Mutating a minibinder against ribosomal protein uL18

The target is large ribosomal subunit protein uL18 from Aeropyrum pernix.

Target sequence: MGRGPRYRVPLRRRREGKTNYYRRFRLVKSGKPRMAVRISNEYLWVQFLEARIEGDRVIAAAHSRELIKKFGWKGDGNNTCAAYLTGYLAGLRALEKGVREAVLDVGLHKPVKGSRVFAALKGALDAGVEIPHSEEILPGDERVRCEHIAQWAEALKEENAELYQRQFSRYLDRGLNPEELPGHVEEVKKAIEEAYKHVAEETAAEGEEVEVKA

Starting binder sequence: MTRKEEFKRHFRLIIIFTELVLKSPRHGRYLYALEIHIDWIAKTKKTGKLDLEEVQRKIRKLEYLIREIQQ

This is the structural model for those sequences.
């Protein structure tokens, strides 16, 4: 039942994606930020979003290009281990902003094609963000370390050295032997972890005021 | 055909597909399909569980992709 002439039509945000209005409403009603993952041909982007009447506000985010620019990543920006590392970085940034819980927002599409979405989720979980999920959807540790790519690289190096050089030319140009990817993933993860070590210390201390880091 | 023979055939098809993908700069979906197939090989080698029907299904999927990319 509406009120007389002072009744207002709900805001325009409701009209966006109207067929999924109840899904968005339930996510907003939870009071928890949403974790979203977007994948392109070269990169991927992880965001933690807060719903507002005027639209979503990005609380924390990470882009896989930052792995390359800031953390020494020498692999591709959109494979499974890049997804994991980007999720890990975004998760630490979310914790830095006080986001301790979130819900995964898959949008209109189930991530049927995107084990990379679940690799990013695993990264955020490993950072310490609580996000409801079924354990069986997560990729194994070996996959987020890109052991499958490293094994393929070793096989190619022995059986088709020309193809090895062509497929992994960008890795090699950056100074990474692709068969060493698992160790490199750990190296970059530690660099991210070191950049955000104060988040872990402040979380464990409880009750101490969080100091913003430059 | 034995499971081992089909596994070797799948591996050779992945090499062929990799060559085709590198010559075709257009579709990142082929690069991801390649990652899925190499992940399946890695998992199979670690578990030691090789099912004939499963490897034959992987071969058919890869043969489809090979024909598609050559069109």
């Amino acid at each position: 039942m509406g009120r007389g002439p002072r009744y207002r039509v709900p805001l325009r945000r409701r009209r966006e994606g109207k067929t999924n209005y109840y899904r968005r409403f339930r996510l907003v009603k939870s009071g928890k930020p949403r974790m979203a993952v977007r994948i392109s041909n070269e990169y991927l982007w992880v965001q933690f979003l807060e719903a507002r009447i005027e639209g979503d506000r990005v609380i924390a985010a990470a882009h896989s290009r930052e792995l390359i620019k800031k953390f020494g990543w020498k692999g591709d920006g959109n494979n499974t281990c890049a997804a994991y590392l980007t999720g890990y970085l975004a998760g630490l940034r979310a914790l830095e902003k006080g986001v301790r819980e979130a819900v995964l927002d898959v949008g209109l599409h189930k991530p049927v094609k995107g084990s990379r979405v679940f690799a990013a989720l695993k990264g955020a979980l490993d950072a310490g963000v609580e996000i409801p999920h079924s354990e069986e959807i997560l990729p194994g540790d070996e996959r987020v370390r890109c052991e499958h790519i490293a094994q393929w690289a070793e096989a190619l190096k022995e059986e088709n050295a020309e193809l090895y050089q062509r497929q992994f030319s960008r890795y090699l140009d950056r100074g990474l032997n692709p068969e060493e990817l698992p160790g490199h993933v750990e190296e970059v993860k530690k660099a991210i972890e070191e950049a955000y070590k104060h988040v872990a210390e402040e979380t464990a201390a409880e009750g101490e005021e969080v100091e913003v880091k430059a | 055909m034995t499971r081992k023979e089909e596994f070797k055939r799948h591996f050779r098809l992945i090499i062929i597909f990799t060559e085709l993908v590198l010559k075709s700069p257009r579709h990142g979906r082929y690069l991801y399909a390649l990652e899925i197939h190499i992940d399946w090989i890695a998992k199979t080698k670690k578990t030691g569980k090789l099912d004939l029907e499963e490897v034959q299904r992987k071969i058919r999927k890869l043969e489809y992709l090979i024909r598609e990319i050559q069109q």

All structures and effects here are computed rather than measured, with each effect drawn from a comparison of predicted interfaces.

The first candidate mutates binder aspartate 39 to glutamate, and the predicted effect is strongly negative relative to the template, meaning the best design so far. Both acids, on helix 2, lie against target His148 and form a salt bridge with target Arg143. The longer side chain may fit less comfortably, but the contacts do not explain the loss.

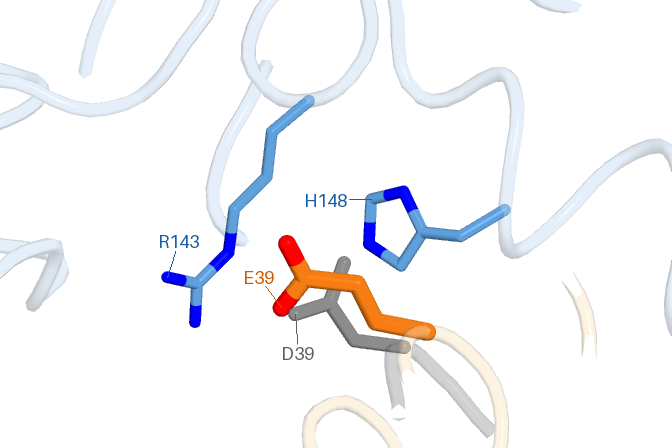
Aspartate 39 to glutamate, with the old side chain gray, the new one orange, and target Arg143 and His148 blue. The close-ups each come from a single predicted structure, whose polar contacts are dashed; a bond that most other predictions lack is treated as absent in the text.

Changing alanine 42 to asparagine, further along helix 2, is expected to reduce affinity greatly. Alanine rests on target His148, while asparagine hydrogen-bonds to that residue's backbone and touches target Gln151 and Trp152. Binder Phe11 and Ile15 lose some of their original contacts, so the added bulk may disturb the seating of helix 1.

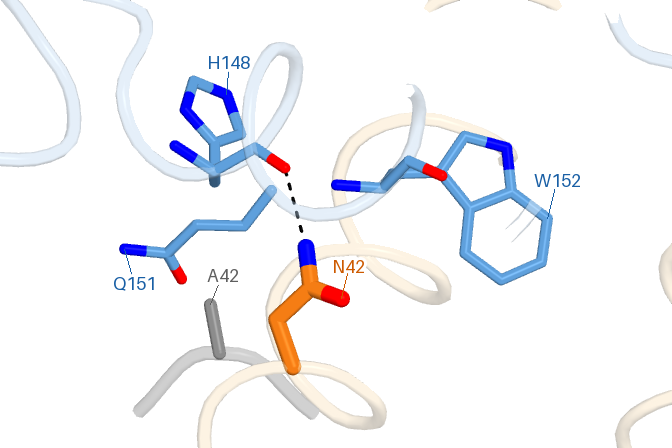
Alanine 42 to asparagine, beside target His148, Gln151 and Trp152.

For isoleucine 14 to alanine, on helix 1, the predicted effect is strongly negative. Isoleucine lies against target Trp152, and with alanine the binder has no reliable placement. Lost packing around the tryptophan ring is a plausible cause, at least in this template.

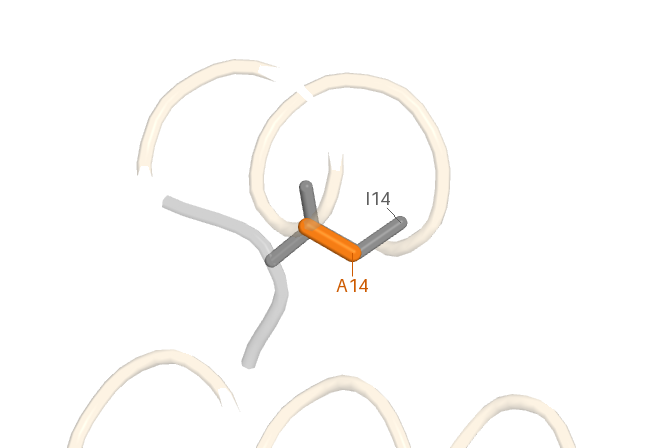
Isoleucine 14 to alanine, with the old binder overlaid on the new pose and no target residue close enough to draw.

Mutating glutamate 35 to serine is expected to reduce affinity sharply. From helix 2, glutamate hydrogen-bonds to target His148 and to both the backbone and side chain of target Thr80. The serine variant cannot be placed with confidence, and its hydroxyl probably falls short of these partners.

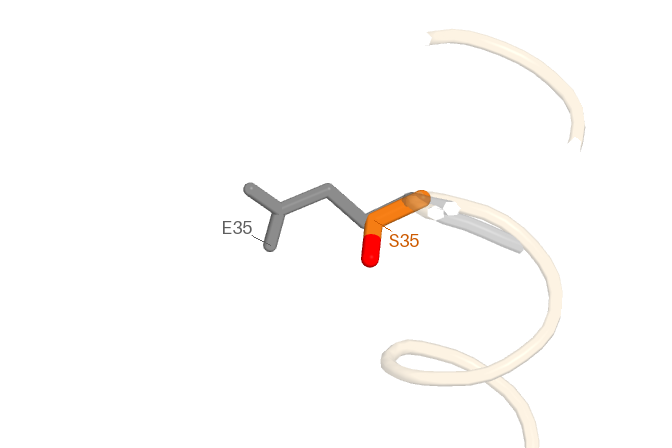
Glutamate 35 to serine, with the old binder overlaid on the new pose and no target residue within drawing range.

The next candidate pairs leucine 22 to tryptophan with glutamate 35 to tyrosine, and the predicted effect is strongly negative. In the template, binder Leu22 leans on target Arg166 and Gln167, while binder Glu35 holds its hydrogen-bond network. With two large rings in their place, the pose becomes uncertain, and either could be responsible.

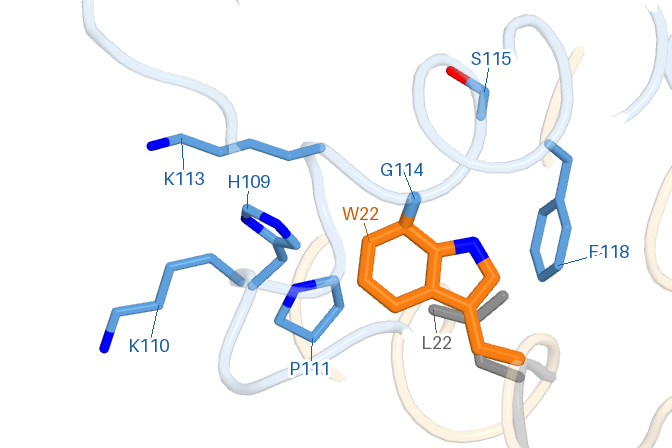
Leucine 22 to tryptophan, with the old binder overlaid on the new pose near target His109, Lys110, Pro111 and Phe118.

Glutamate 35 to leucine has a large negative predicted effect. Leucine offers nonpolar bulk, but its side chain cannot hydrogen-bond to target Thr80 or His148, and no dependable pose emerges. Taken with serine, this suggests that the position needs both reach and a polar tip.

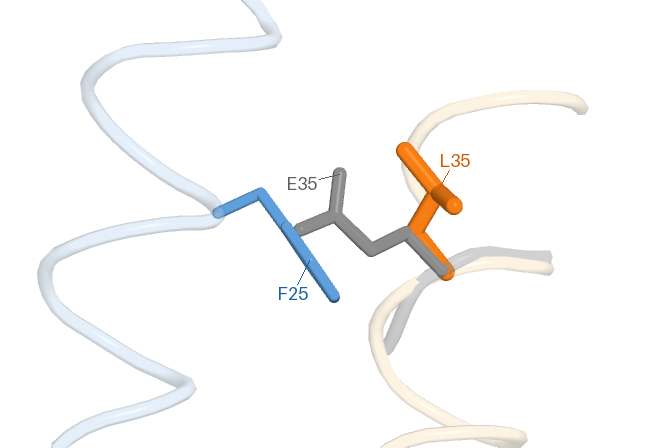
Glutamate 35 to leucine, with the old binder overlaid on the new pose near target Phe25.

Together, threonine 18 to tyrosine and glutamate 19 to serine are expected to reduce affinity slightly. Both original helix 1 residues touch target Leu163, and neither replacement does. Tyrosine keeps the contact with target Gln167 and reaches Trp152, while serine hydrogen-bonds to the same glutamine. The gains may nearly offset the losses.

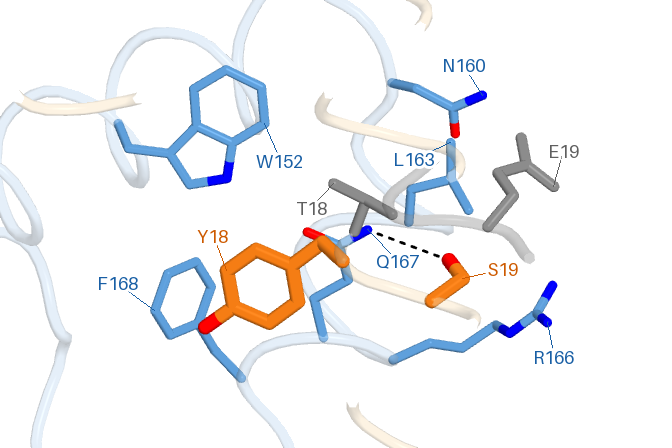
Threonine 18 to tyrosine and glutamate 19 to serine, near target Trp152, Leu163, Arg166 and Gln167.

With aspartate 39 to leucine, the predicted effect is strongly negative. Leucine cannot pair with the charge of target Arg143 as aspartate does, and the binder's placement becomes unreliable. Since glutamate also fares poorly, size and shape probably matter here as well as polarity.

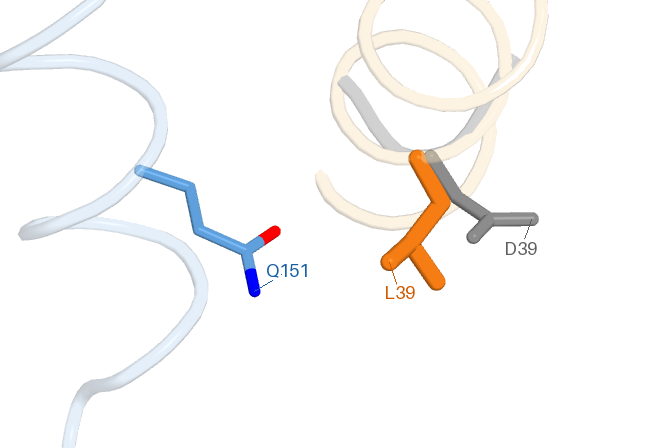
Aspartate 39 to leucine, with the old binder overlaid on the new pose near target Gln151.

A candidate combining glutamate 19 to tryptophan and glycine 28 to asparagine is expected to reduce affinity greatly. In the template, binder Glu19 lies against target Leu163, and binder Gly28, early in helix 2, only grazes target Asn41. The new complex is too uncertain to interpret, and the two mutations cannot be separated.

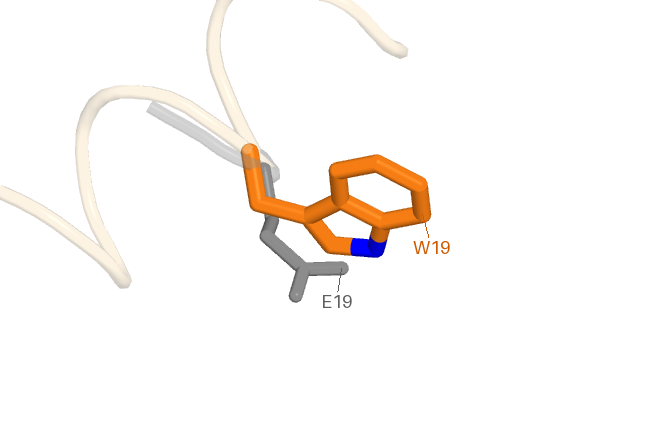
Glutamate 19 to tryptophan, with the old binder overlaid on the new pose and no target residue near enough to show.

Leucine 34 to asparagine, on helix 2, has an essentially neutral predicted effect, so the template stays. A marginal contact with target Gln167 becomes a hydrogen bond, while binder Asp39 loses its salt bridge to target Arg143. These changes may cancel, or the bridge may not be the main contribution of that aspartate.

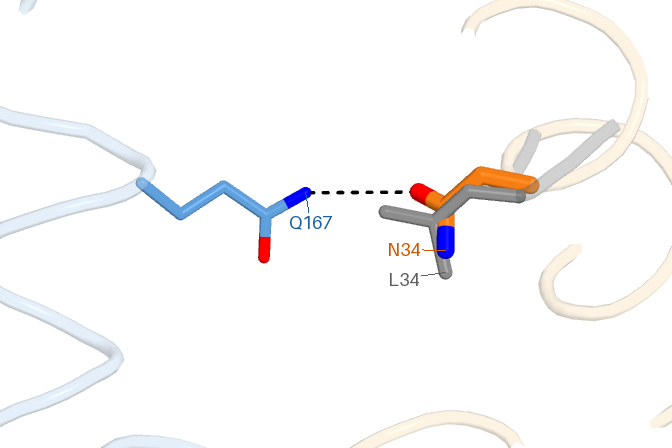
Leucine 34 to asparagine, beside target Gln167.

Mutating isoleucine 15 to methionine is expected to enhance affinity, and this candidate becomes the template. From helix 1, isoleucine touches only target Trp152, whereas methionine also reaches target Leu156, Asn160 and Leu163. A long, unbranched, flexible side chain seems better able to spread over this largely nonpolar patch.

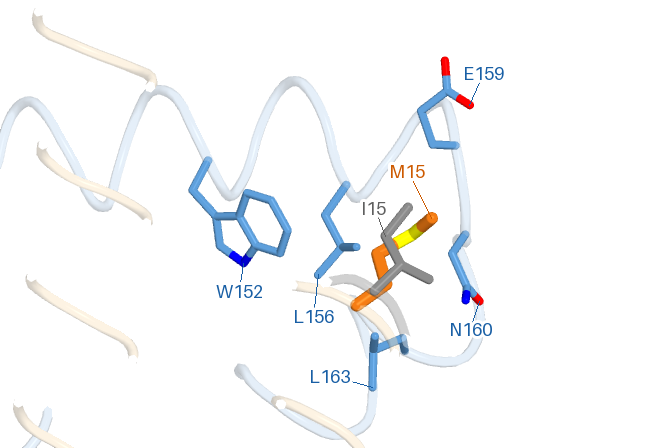
Isoleucine 15 to methionine, among target Trp152, Leu156, Glu159, Asn160 and Leu163.

On the Met15 template, glutamate 35 to serine has a strongly negative predicted effect. Here glutamate contacts target Ile149 besides bonding to Thr80 and His148, and serine again leaves the pose unresolved. Better packing on helix 1 apparently cannot replace this polar anchor.

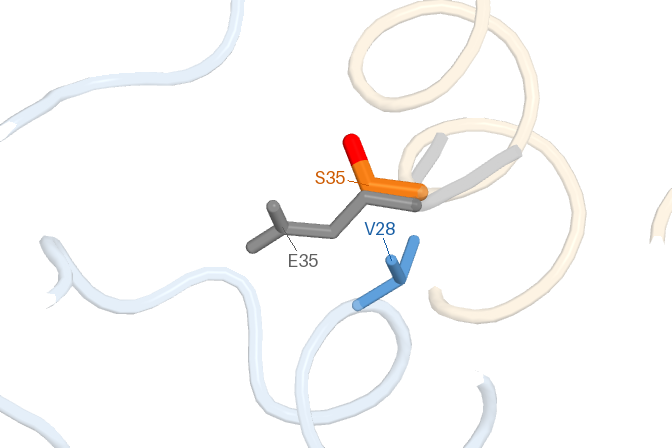
Glutamate 35 to serine, with the old binder overlaid on the new pose near target Val28.

Lysine 23 to tryptophan, together with tyrosine 32 to tryptophan, is expected to reduce affinity sharply. The lysine only brushes target Arg166, while the tyrosine lies against target Arg116 and hydrogen-bonds to Arg143. No trustworthy pose remains. Either bulky indole may be hard to accommodate beside these arginines.

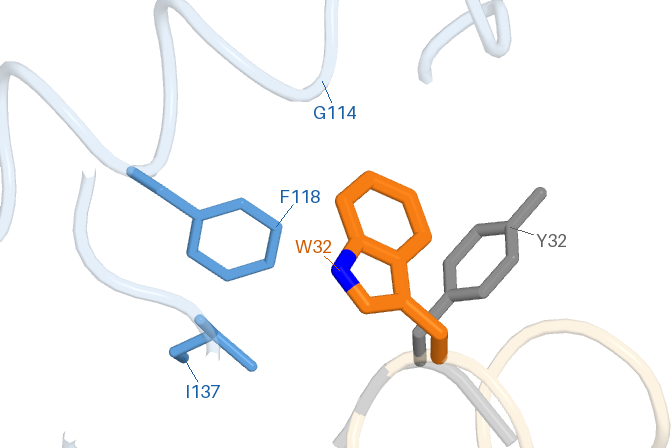
Tyrosine 32 to tryptophan, with the old binder overlaid on the new pose near target Gly114, Phe118 and Ile137.

The next candidate joins isoleucine 14 to serine with isoleucine 38 to phenylalanine. The predicted effect is positive, and both mutations enter the template. Binder position 14 still touches target Trp152, and position 38, on helix 2, still meets target His148 and Trp152. Elsewhere, binder Gly28, Leu31 and Ile41 gain contacts with target Asn41, Asn78 and Trp152, respectively, while binder Tyr32 leaves target Arg116 and Arg143. The phenyl ring may suit its two aromatic neighbours, with serine making room, but this pair alone cannot assign the credit.

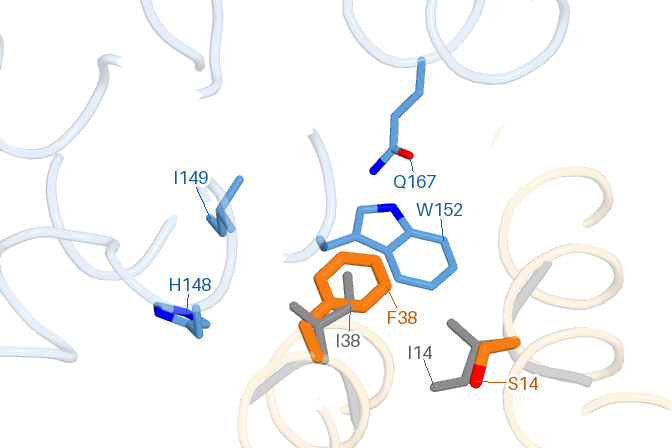
Isoleucine 38 to phenylalanine and isoleucine 14 to serine, near target His148, Ile149, Trp152 and Gln167.

Reverting phenylalanine 38 to isoleucine is expected to reduce affinity. Isoleucine still meets target His148 and Trp152, but binder Met15, Leu31 and Glu35 lose contacts with target Asn160, Asn78 and Asn79, respectively, although binder Tyr32 gains some. This isolates a benefit of Phe38 when Ser14 is present, perhaps because the ring fills the space more completely. Phenylalanine stays.

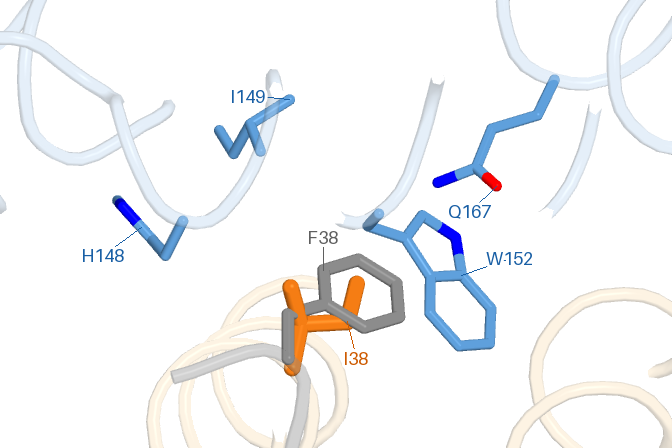
Phenylalanine 38 to isoleucine, near target His148, Ile149, Trp152 and Gln167.

Histidine 27 to serine leaves predicted affinity about the same and is not carried forward. At the start of helix 2, histidine rests on target Asn41 and hydrogen-bonds to its backbone, whereas serine hardly reaches it. Binder Arg26 may compensate through a new backbone hydrogen bond to that asparagine and a salt bridge with target Asp76.

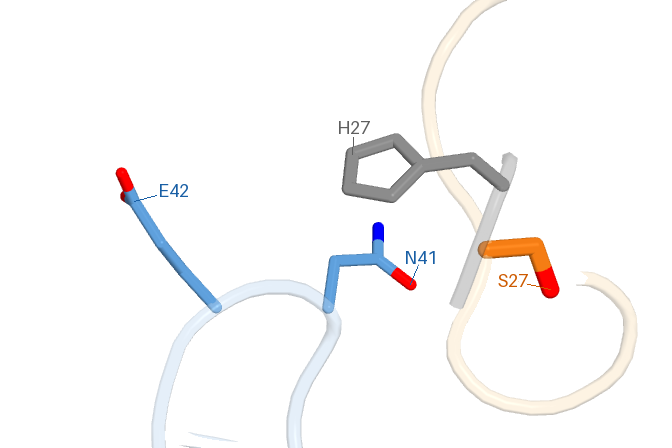
Histidine 27 to serine, beside target Asn41 and Glu42.

For tyrosine 32 to aspartate, the predicted effect is slightly positive, and the mutation joins the template. The tyrosine, on helix 2, by now touches and hydrogen-bonds to target Ser115. Aspartate stays against that serine and engages target Arg116, bonding to its backbone and forming a salt bridge with its side chain. Binder Gly28 and Leu31 also gain contacts with this arginine. A short acid plausibly complements the positive charge while letting the helix approach.

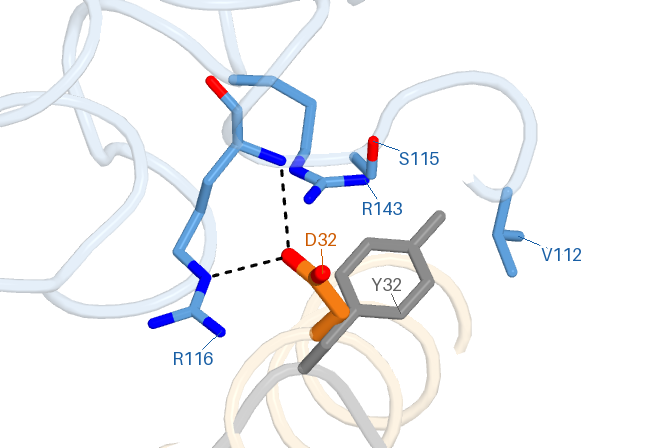
Tyrosine 32 to aspartate, among target Val112, Ser115, Arg116 and Arg143.

Combining glycine 28 to tyrosine with aspartate 39 to glutamine is expected to reduce affinity. Tyrosine keeps glycine's backbone hydrogen bonds to target Asn41 and Arg116 and adds packing against target Ile39, Ser40 and Asn41. Glutamine hydrogen-bonds to target Glu142 and Arg143 but gives up aspartate's contact with target His148. The added contacts do not explain the decline. Earlier results make binder position 39 a suspect, though neither mutation is isolated.

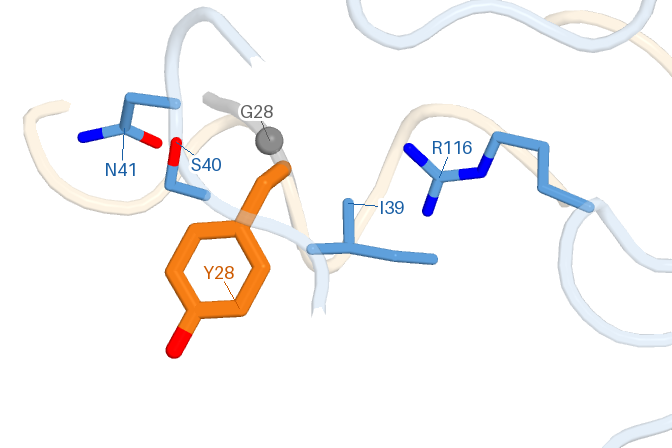
Glycine 28 to tyrosine, beside target Ile39, Ser40, Asn41 and Arg116.

Histidine 27 to lysine, paired with glycine 28 to asparagine, has a roughly neutral predicted effect, and the template stays. Lysine keeps a backbone hydrogen bond to target Asn41 but loses histidine's side-chain bonds to target Asn41 and Glu42. Asparagine settles against the same stretch and adds bonds to target Arg116 and the backbone of target Ile39. Polar contacts at this edge appear to be exchangeable.

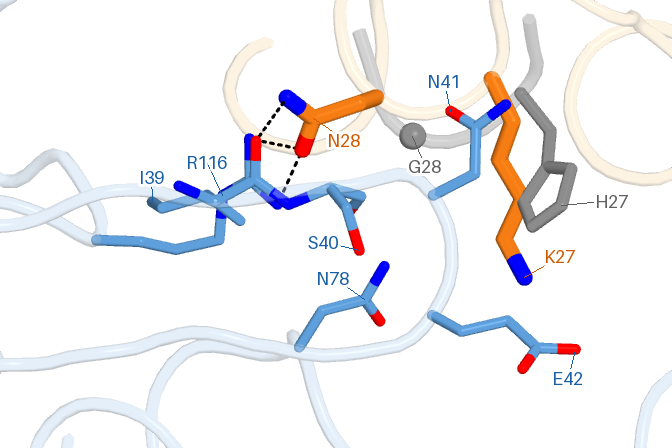
Glycine 28 to asparagine and histidine 27 to lysine, near target Ile39, Asn41, Glu42 and Arg116.

The best design overall carries isoleucine 14 to serine, isoleucine 15 to methionine, tyrosine 32 to aspartate and isoleucine 38 to phenylalanine. Its interface is modelled with confidence, and the predicted effect relative to the start is strongly positive.

Final binder sequence: MTRKEEFKRHFRLSMIFTELVLKSPRHGRYLDALEIHFDWIAKTKKTGKLDLEEVQRKIRKLEYLIREIQQ

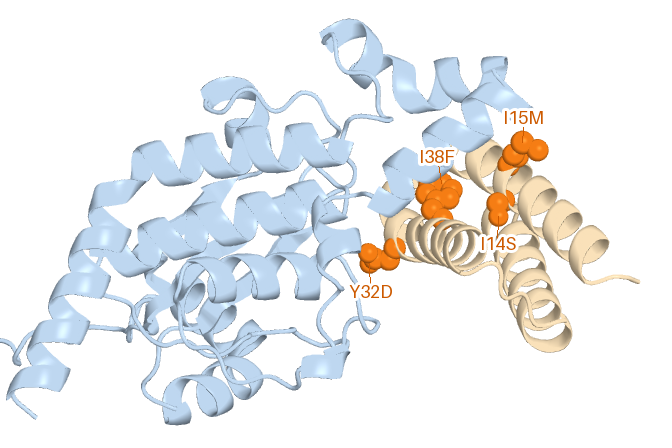
The whole final complex, with the target pale blue, the binder pale orange and the side chains that differ from the start as orange spheres.

The predictions favor a binder that covers target Trp152 and its helical neighbours with mostly nonpolar side chains. A flexible methionine at binder position 15 and an aromatic phenylalanine at 38 suit this surface, supported by binder Phe11, Thr18, Leu22 and Ile41. Serine is acceptable at 14 alongside Phe38. Next to this patch, the predictions favor glutamate at binder position 35 to hydrogen-bond with target Thr80 and His148, aspartate at 39 against target Arg143 and His148, and a small alanine at 42. Aspartate at binder position 32, facing target Arg116, adds a slight predicted benefit, while position 27 tolerates other polar residues.

The changes to avoid in the binder are replacing Glu35 or Asp39, enlarging Ala42 to asparagine, and trimming position 14 to alanine while 38 is still isoleucine. Added tryptophans also call for caution, since every candidate with one is predicted to fare far worse, although each of those carries two mutations.